The target is the CHRD domain of Xenopus laevis chordin: RYEKLPVPLAGQFVSPPIRTGSAGHAWVSLDEHCHLHYQIVVTGLGKAEDAALNAHLHGFAELGEVGESSPGHKRLLKGFYGSEAQGSVKDLDLELLGHLSRGTAFIQVSTKLNPRGEIRGQIHIPNS

The starting antibody Fv, numbered sequentially along each chain: VH: QVQLQESGPGLVKPSETLSLTCTVSGFSVSDYLLHWVRQAPGKGLEWLGVIWPGGSTNYNTPFTSRLTISVDTSKNQFSLKLSSVTAADTAVYYCARSRVGSFDHWGQGTLVTVSS VL: EIVLTQSPDFQSVTPKEKVTITCRASQSVDFFLHWYQQKPDQSPKLLIKHASTLVSGIPSRFSGSGSGTDFTLTINSLEAEDAATYYCQQALILLATFGQGTKLEIK

Predicted complex (target, then binder):
């Protein structure tokens, strides 16, 4: 029941792991048009709460691996209002869809203090 | 400005299908998770199910075989159908939207009575 | 299924007093617990999200605390208009669940 359980986002899942008081959760659903719908919450940002939060869906990385950073292998996750976001990714290609189905895709939230990643979590949406 | 409003018959016969529509204004049904929640008279709140942007649904376990939630984006509406109703399905039915799991806006509720 | 148990089921209180309502989850829900107020013949109204964040427009006499399995809603100086039933709700999983409710009555 993958869609019913949130994806945990934590500093220990960033590569290399970082210490952070921040944590998060992401709820995702992939529709029949191959659009990924998401809701994200981040907690524990402290004074960095107003920092520009950036979140991306990344392809190809196992847990603990450095993810692919090129523009073709990541998608910006928009829709942040404070530390919460909702939105959709509508430009998934077959490669990213493959990563979602295999569990080698991940969501990473970056902050001004940690532009290479504050918290991260792996995304697995099996083929249905 | 955000508003949800339930509509549908207030009386349904046992074994028939309960059908409700929620009409939404101030936001698009395509942008939020949309839920149905009910409350039997004098009882607590019971979550029924959700429809995601894009049409995926999740239903509470007791209702999996009887419940259908659907959306009509052209009318900015979403609906509930609950089949094979009994007196136990008598309740006030609410539509609501959520943002990150909290129900920030609710309809006014509509009482549906299941009676012969 | 995550079961939420509220205490007390019912409480009769004097205006201006401090009221606490508890919610216990059968398993950790981290910070993903919300509080609602429901007055007679009205729909629920969101008061507190994510355990402790006061929703805009809600009076500051309301506060929330807790994480994991144990949560508290506090009304610091009760007003007559606060007579209502209060519900907690978990949002860790899509299958939202509500506590059974706590009815507050003003003496």
């Amino acid at each position: 029941r993958y869609e019913k359980l949130p994806v945990p986002l934590a500093g220990q899942f960033v590569s290399p792991p970082i210490r952070t008081g921040s944590a998060g959760h992401a709820w995702v659903s992939l529709d029949e048009h191959c659009h990924l719908h998401y809701q994200i919450v981040v907690t524990g940002l402290g004074k960095a709460e107003d920092a520009a939060l950036n979140a991306h869906l990344h392809g190809f990385a196992e847990l603990g691996e450095v993810g692919e950073s090129s523009p073709g292998h990541k998608r910006l996750l928009k829709g942040f209002y404070g530390s919460e976001a909702q939105g959709s990714v509508k430009d998934l290609d077959l490669e990213l869809l493959g990563h979602l189905s295999r569990g080698t895709a991940f969501i990473q939230v970056s902050t001004k203090l940690n532009p290479r990643g504050e918290i991260r979590g792996q995304i697995h949406i099996p083929n249905s | 400005q955000v508003q949800l409003q339930e509509s549908g018959p207030g009386l349904v016969k046992p074994s028939e299908t309960l059908s409700l529509t929620c009409t939404v204004s101030g936001f698009s049904v395509s942008d939020y998770l949309l839920h149905w929640v009910r409350q039997a008279p004098g009882k607590g709140l019971e979550w029924l199910g959700v429809i995601w942007p894009g049409g995926s649904t999740n239903y509470n376990t007791p209702f999996t075989s009887r419940l259908t939630i659907s959306v009509d984006t052209s009318k900015n509406q979403f609906s509930l159908k609950l089949s094979s109703v009994t007196a136990a399905d008598t309740a006030v039915y609410y539509c609501a939207r959520s943002r990150v799991g909290s129900f920030d806006h609710w309809g006014q509720g509509t009482l549906v009575t299941v009676s012969s | 299924e995550i079961v939420l148990t509220q205490s007390p089921d019912f409480q009769s209180v004097t205006p201006k007093e401090k009221v606490t309502i508890t919610c216990r989850a059968s398993q950790s829900v981290d910070f993903f617990l919300h509080w609602y107020q429901q007055k007679p013949d009205q729909s629920p109204k969101l008061l507190i999200k994510h355990a402790s964040t006061l929703v805009s427009g809600i009076p500051s006499r309301f506060s929330g605390s807790g994480s994991g399995t144990d949560f508290t809603l506090t009304i610091n100086s009760l007003e007559a208009e606060d007579a209502a039933t209060y519900y907690c709700q978990q949002a860790l999983i899509l299958l939202a669940t509500f506590g059974q409710g706590t009815k507050l009555e003003i003496k």

Every structure and outcome below is a computed prediction, with no binding measurements behind it.

The first candidate carried heavy G54Y in CDR-H2 and ranked lower than the starting baseline. The glycine had only grazed target D31 and H37, and with tyrosine there the Fv could not be placed reliably. A ring may have been too much for that space, or the loop may have needed glycine's backbone freedom.

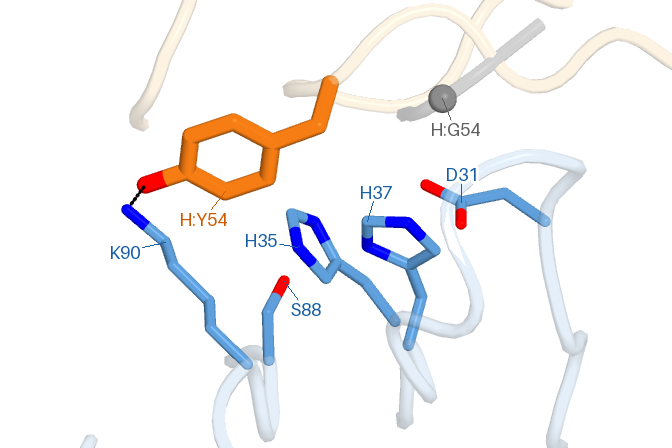
Heavy G54Y near target D31, H35 and H37, with the old side chain in gray, the new one in orange and target residues in blue. In every panel, a dashed line is a polar contact in that particular model; the text counts only contacts that most of the models share.

Heavy W52K, in the same loop, was expected to reduce affinity and was dropped. The tryptophan had lain across the target's strands at W27, V28, S29 and H37, whereas the lysine version gave no trustworthy binding mode. A thin, charged side chain was probably a poor substitute for a broad aromatic face.

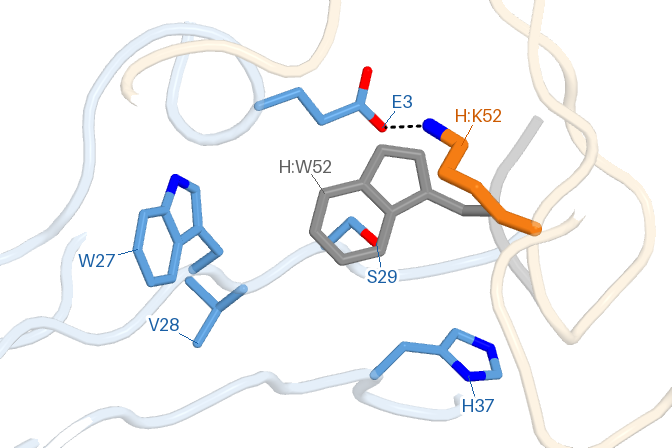
Heavy W52K beside target W27, V28, S29 and H37.

With heavy R99F in CDR-H3 and light I93Y in CDR-L3, the modelled interface improved, and both entered the baseline. The arginine had formed a salt bridge with target E84, hydrogen-bonded to the backbone of G79 and E84, and leaned on Q86. Phenylalanine traded those polar bonds for packing along target E84, A85 and Q86, while neighbouring heavy V100 lost contact with target I40 and E84. On the light chain, isoleucine had merely brushed target K4 and L5, and tyrosine settled against L5. Aromatic packing plausibly outweighed the losses, but neither mutation was tested alone.

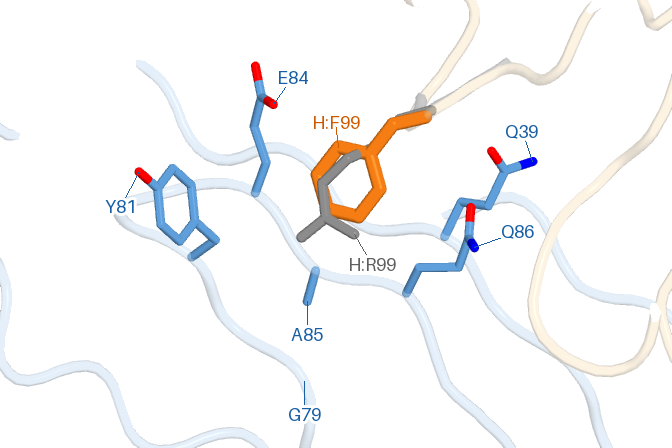
Heavy R99F with target G79, E84, A85 and Q86.

Predicted affinity fell sharply with heavy G54N. The glycine's faint contact with target D31 and H37 gave way to a complex too uncertain to interpret. Asparagine is much smaller than tyrosine, which suggested that even a modest side chain was hard to accommodate here.

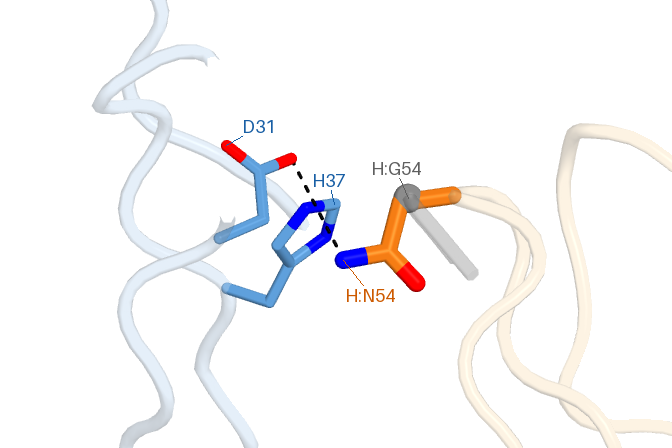
Heavy G54N next to target D31 and H37.

Pairing heavy G54N with heavy V100T also ranked far lower than the baseline, and no dependable structure emerged. The valine, in CDR-H3, had rested on target V41 and made a backbone hydrogen bond to Q39. Threonine has a similar shape but could have put a hydroxyl against that nonpolar neighbour. Since heavy G54N had already done badly alone, the threonine's own effect stayed unknown.

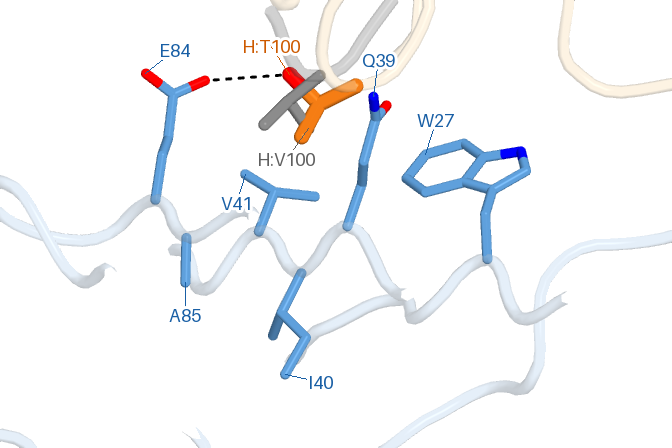
Heavy V100T among target W27, Q39, I40 and V41.

The next candidate combined light F32Y in CDR-L1 with light H50Y in CDR-L2, and was predicted to destabilize the complex severely. In the baseline, light F32 packed against target H25, W27 and V41, and light H50 hydrogen-bonded to target E84. The mutant's placement was too doubtful to show what replaced those contacts. Both mutations added bulk, so crowding was a possible cause at either site.

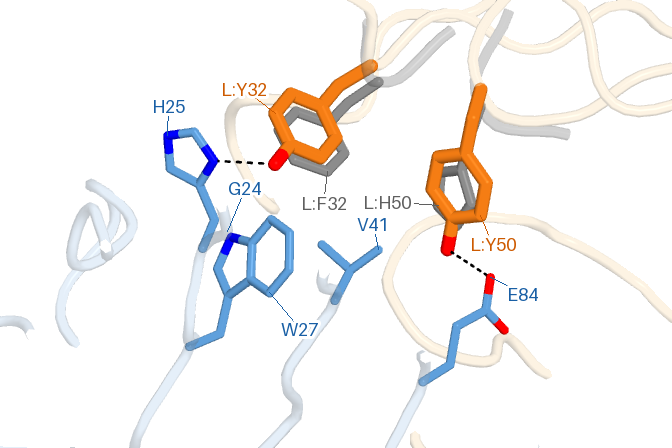
Light F32Y and H50Y with target H25, W27, V41 and E84.

When heavy G54D was combined with light F32L, the modelled interface deteriorated, and the baseline stood. The aspartate packed against target Y2 and hydrogen-bonded to its backbone, while the leucine kept target H25 and W27 but lost V41. Heavy P53, N58 and V100 picked up contacts with target Y2, K4 and Q39, respectively. However, heavy W52 came away from target S29 and H37, and heavy P53 lost its backbone hydrogen bond to H37. CDR-H2 seemed to have exchanged part of its hold on the strands for the target's N-terminal stretch, although this candidate alone could not separate the two mutations.

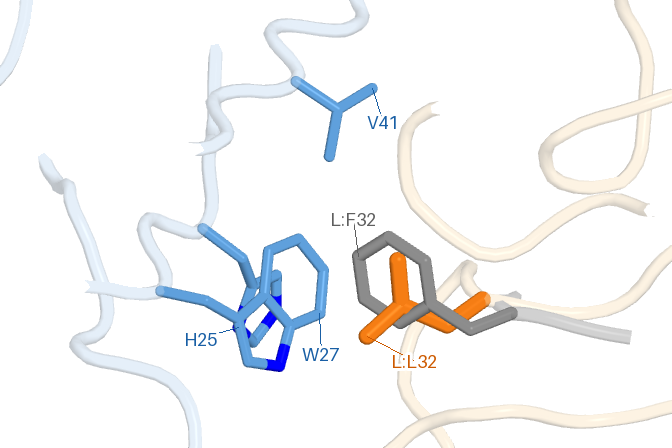
Light F32L facing target H25, W27 and V41.

Heavy Y32F in CDR-H1 left predicted affinity essentially unchanged and was not adopted. Tyrosine had packed against target Q86, which phenylalanine only skimmed. Heavy S56 gained a hydrogen bond to the backbone of target R1, and light L95 reached target K4. Meanwhile, light F31 lost target T43, and light H50 lost its hydrogen bond to target E84. These shifts may have cancelled out.

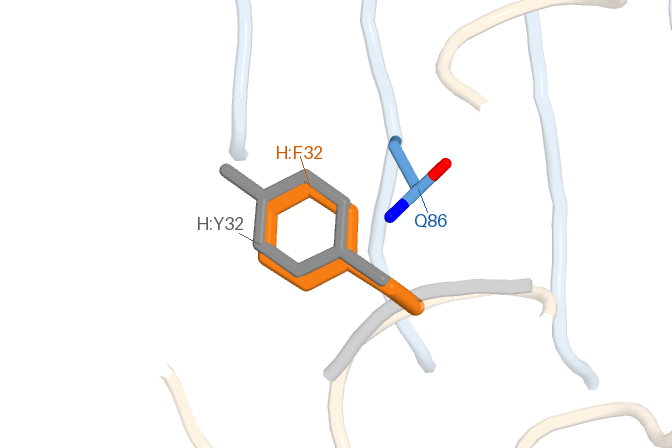
Heavy Y32F beside target Q86.

Light F32L on its own was expected to enhance affinity greatly, and it joined the baseline. Leucine again held target H25 and W27 while giving up V41, and now light D30 also packed against H25. A smaller hydrophobic side chain may have let CDR-L1 sit more snugly around the two target rings. The result also pointed to heavy G54D as the liability in the earlier pair, where it had masked a useful mutation.

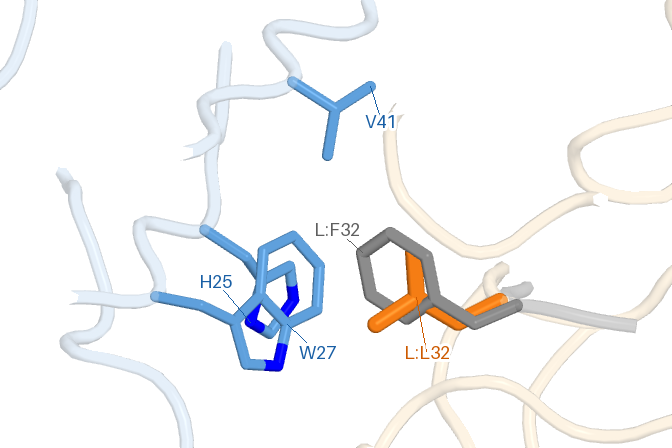
Light F32L with target H25, W27 and V41.

A candidate with heavy G54Y and light L92S ranked far lower and could not be positioned with any certainty. Light L92, in CDR-L3, had packed against target P6 and made a backbone hydrogen bond to W27. Serine could in principle keep that bond but offers little nonpolar surface to a proline. Its share of the decline was unclear, because the tyrosine near target D31 and H37 had been unfavorable before.

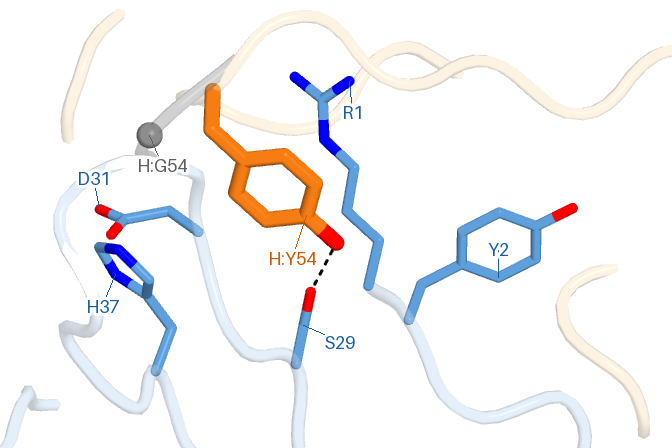
Heavy G54Y near target Y2, S29, D31 and H37.

Heavy Y32F was tried again, now alongside light L32, and predicted affinity rose. It was kept in the baseline. The ring packed against target Q86 with or without its hydroxyl, so the contacts did not explain the gain. As the same mutation had been neutral earlier, its value apparently depended on the rest of the Fv.

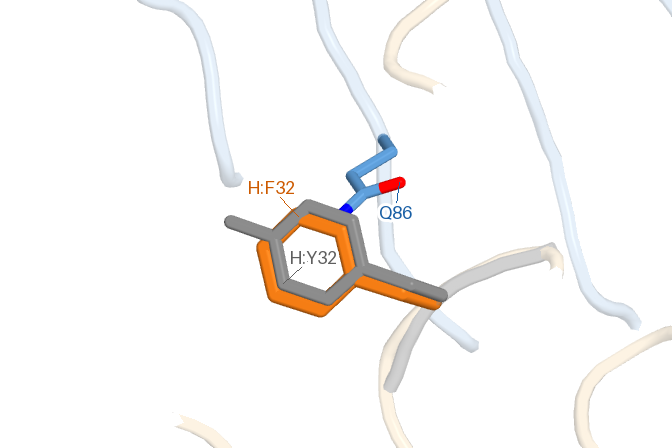
Heavy Y32F and target Q86.

With heavy F99W the ranking held about level, so phenylalanine stayed. Tryptophan preserved the packing along target E84, A85 and Q86, reached Y81 and hydrogen-bonded to E84. Heavy V100 also gained a backbone hydrogen bond to target Q86, and light L95 met target K4. In exchange, heavy D31 and F32 lost their interactions with target Q86, and heavy W52 lost target Q39. The larger ring seemed to redistribute contacts for no net benefit.

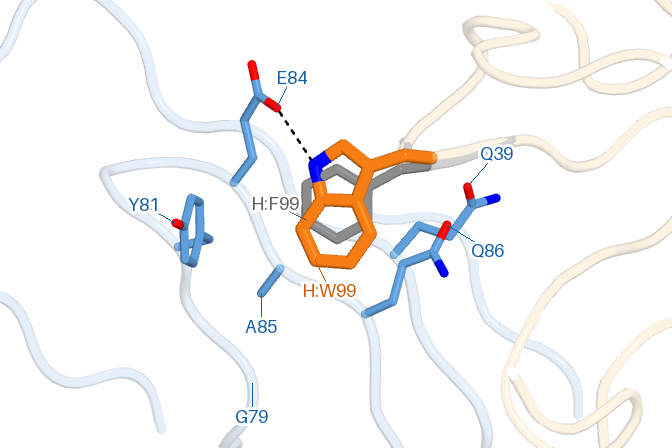
Heavy F99W alongside target Y81, E84, A85 and Q86.

Two CDR-H2 mutations, heavy P53H and S56N, were together predicted to destabilize the complex markedly. The proline had engaged target H37 through both packing and a backbone hydrogen bond, and the serine had hydrogen-bonded to target E3. No reliable arrangement was found for the mutant. Losing proline's rigidity or enlarging either residue could have disturbed the loop's fit.

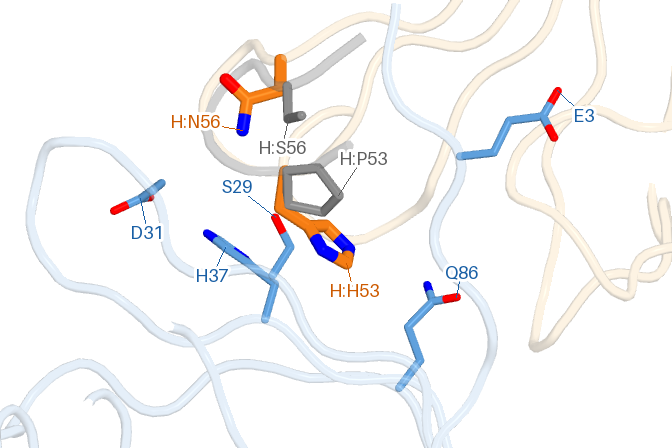
Heavy P53H and S56N with target E3, S29, D31 and H37.

The modelled interface deteriorated substantially with light A91F in CDR-L3. Like alanine, phenylalanine made only glancing contact with target W27. Heavy V100 gained packing against target Q39, as did light Y93 against target P6, but heavy W52 lost target W27 and V28, and heavy F32 lost target Q86. The extra bulk probably acted indirectly, shifting how the heavy chain loops met the target.

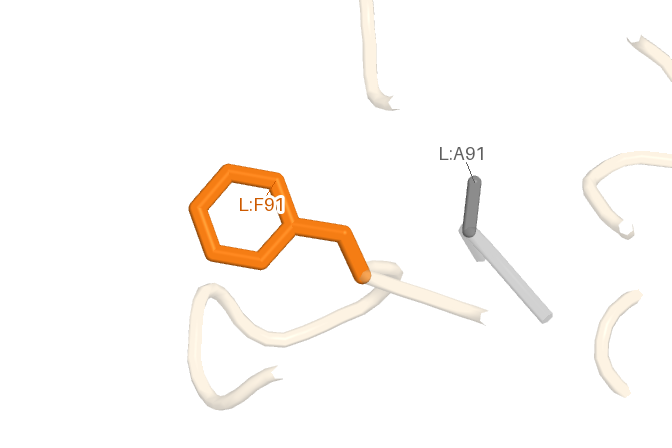
Light A91F, with no target residue close enough to be drawn.

The best design overall carried heavy Y32F and R99F plus light F32L and I93Y. It ranked far higher than the start, and its interface was predicted with confidence.

Its sequence: VH: QVQLQESGPGLVKPSETLSLTCTVSGFSVSDFLLHWVRQAPGKGLEWLGVIWPGGSTNYNTPFTSRLTISVDTSKNQFSLKLSSVTAADTAVYYCARSFVGSFDHWGQGTLVTVSS VL: EIVLTQSPDFQSVTPKEKVTITCRASQSVDFLLHWYQQKPDQSPKLLIKHASTLVSGIPSRFSGSGSGTDFTLTINSLEAEDAATYYCQQALYLLATFGQGTKLEIK

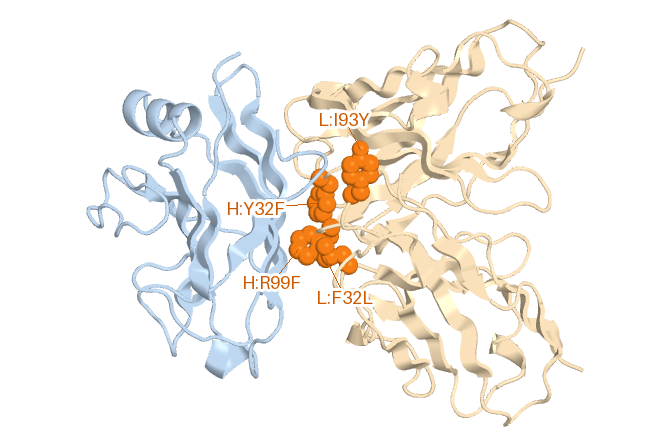
The final complex, with the target in pale blue, the Fv in pale orange and side chains that differ from the start as orange spheres.

Against this target, the predictions favored aromatic and aliphatic side chains spread over the strands, supported by backbone hydrogen bonds. On the heavy chain, that meant tryptophan at 52 covering target W27 to S29 and H37, proline at 53 against target H37, glycine at 54, and valine at 100 by target Q39 and V41. An aromatic residue at heavy 99 suited target E84 to Q86, at least alongside light Y93 on target L5, and tryptophan offered no advantage over phenylalanine. Phenylalanine at heavy 32 helped only once light L32 was present.

On the light chain, the clearest preference was for leucine at 32 against target H25 and W27. The best model also kept light L92 on target P6 and a salt bridge from light K49 to target E84, though neither was tested alone. The predictions argued against tyrosine, asparagine or aspartate at heavy 54, lysine at heavy 52, and a bulky ring at light 91, as well as the paired changes light F32Y with H50Y and heavy P53H with S56N. Heavy G54 and light A91 hardly contacted the target, yet the predictions favored keeping both small.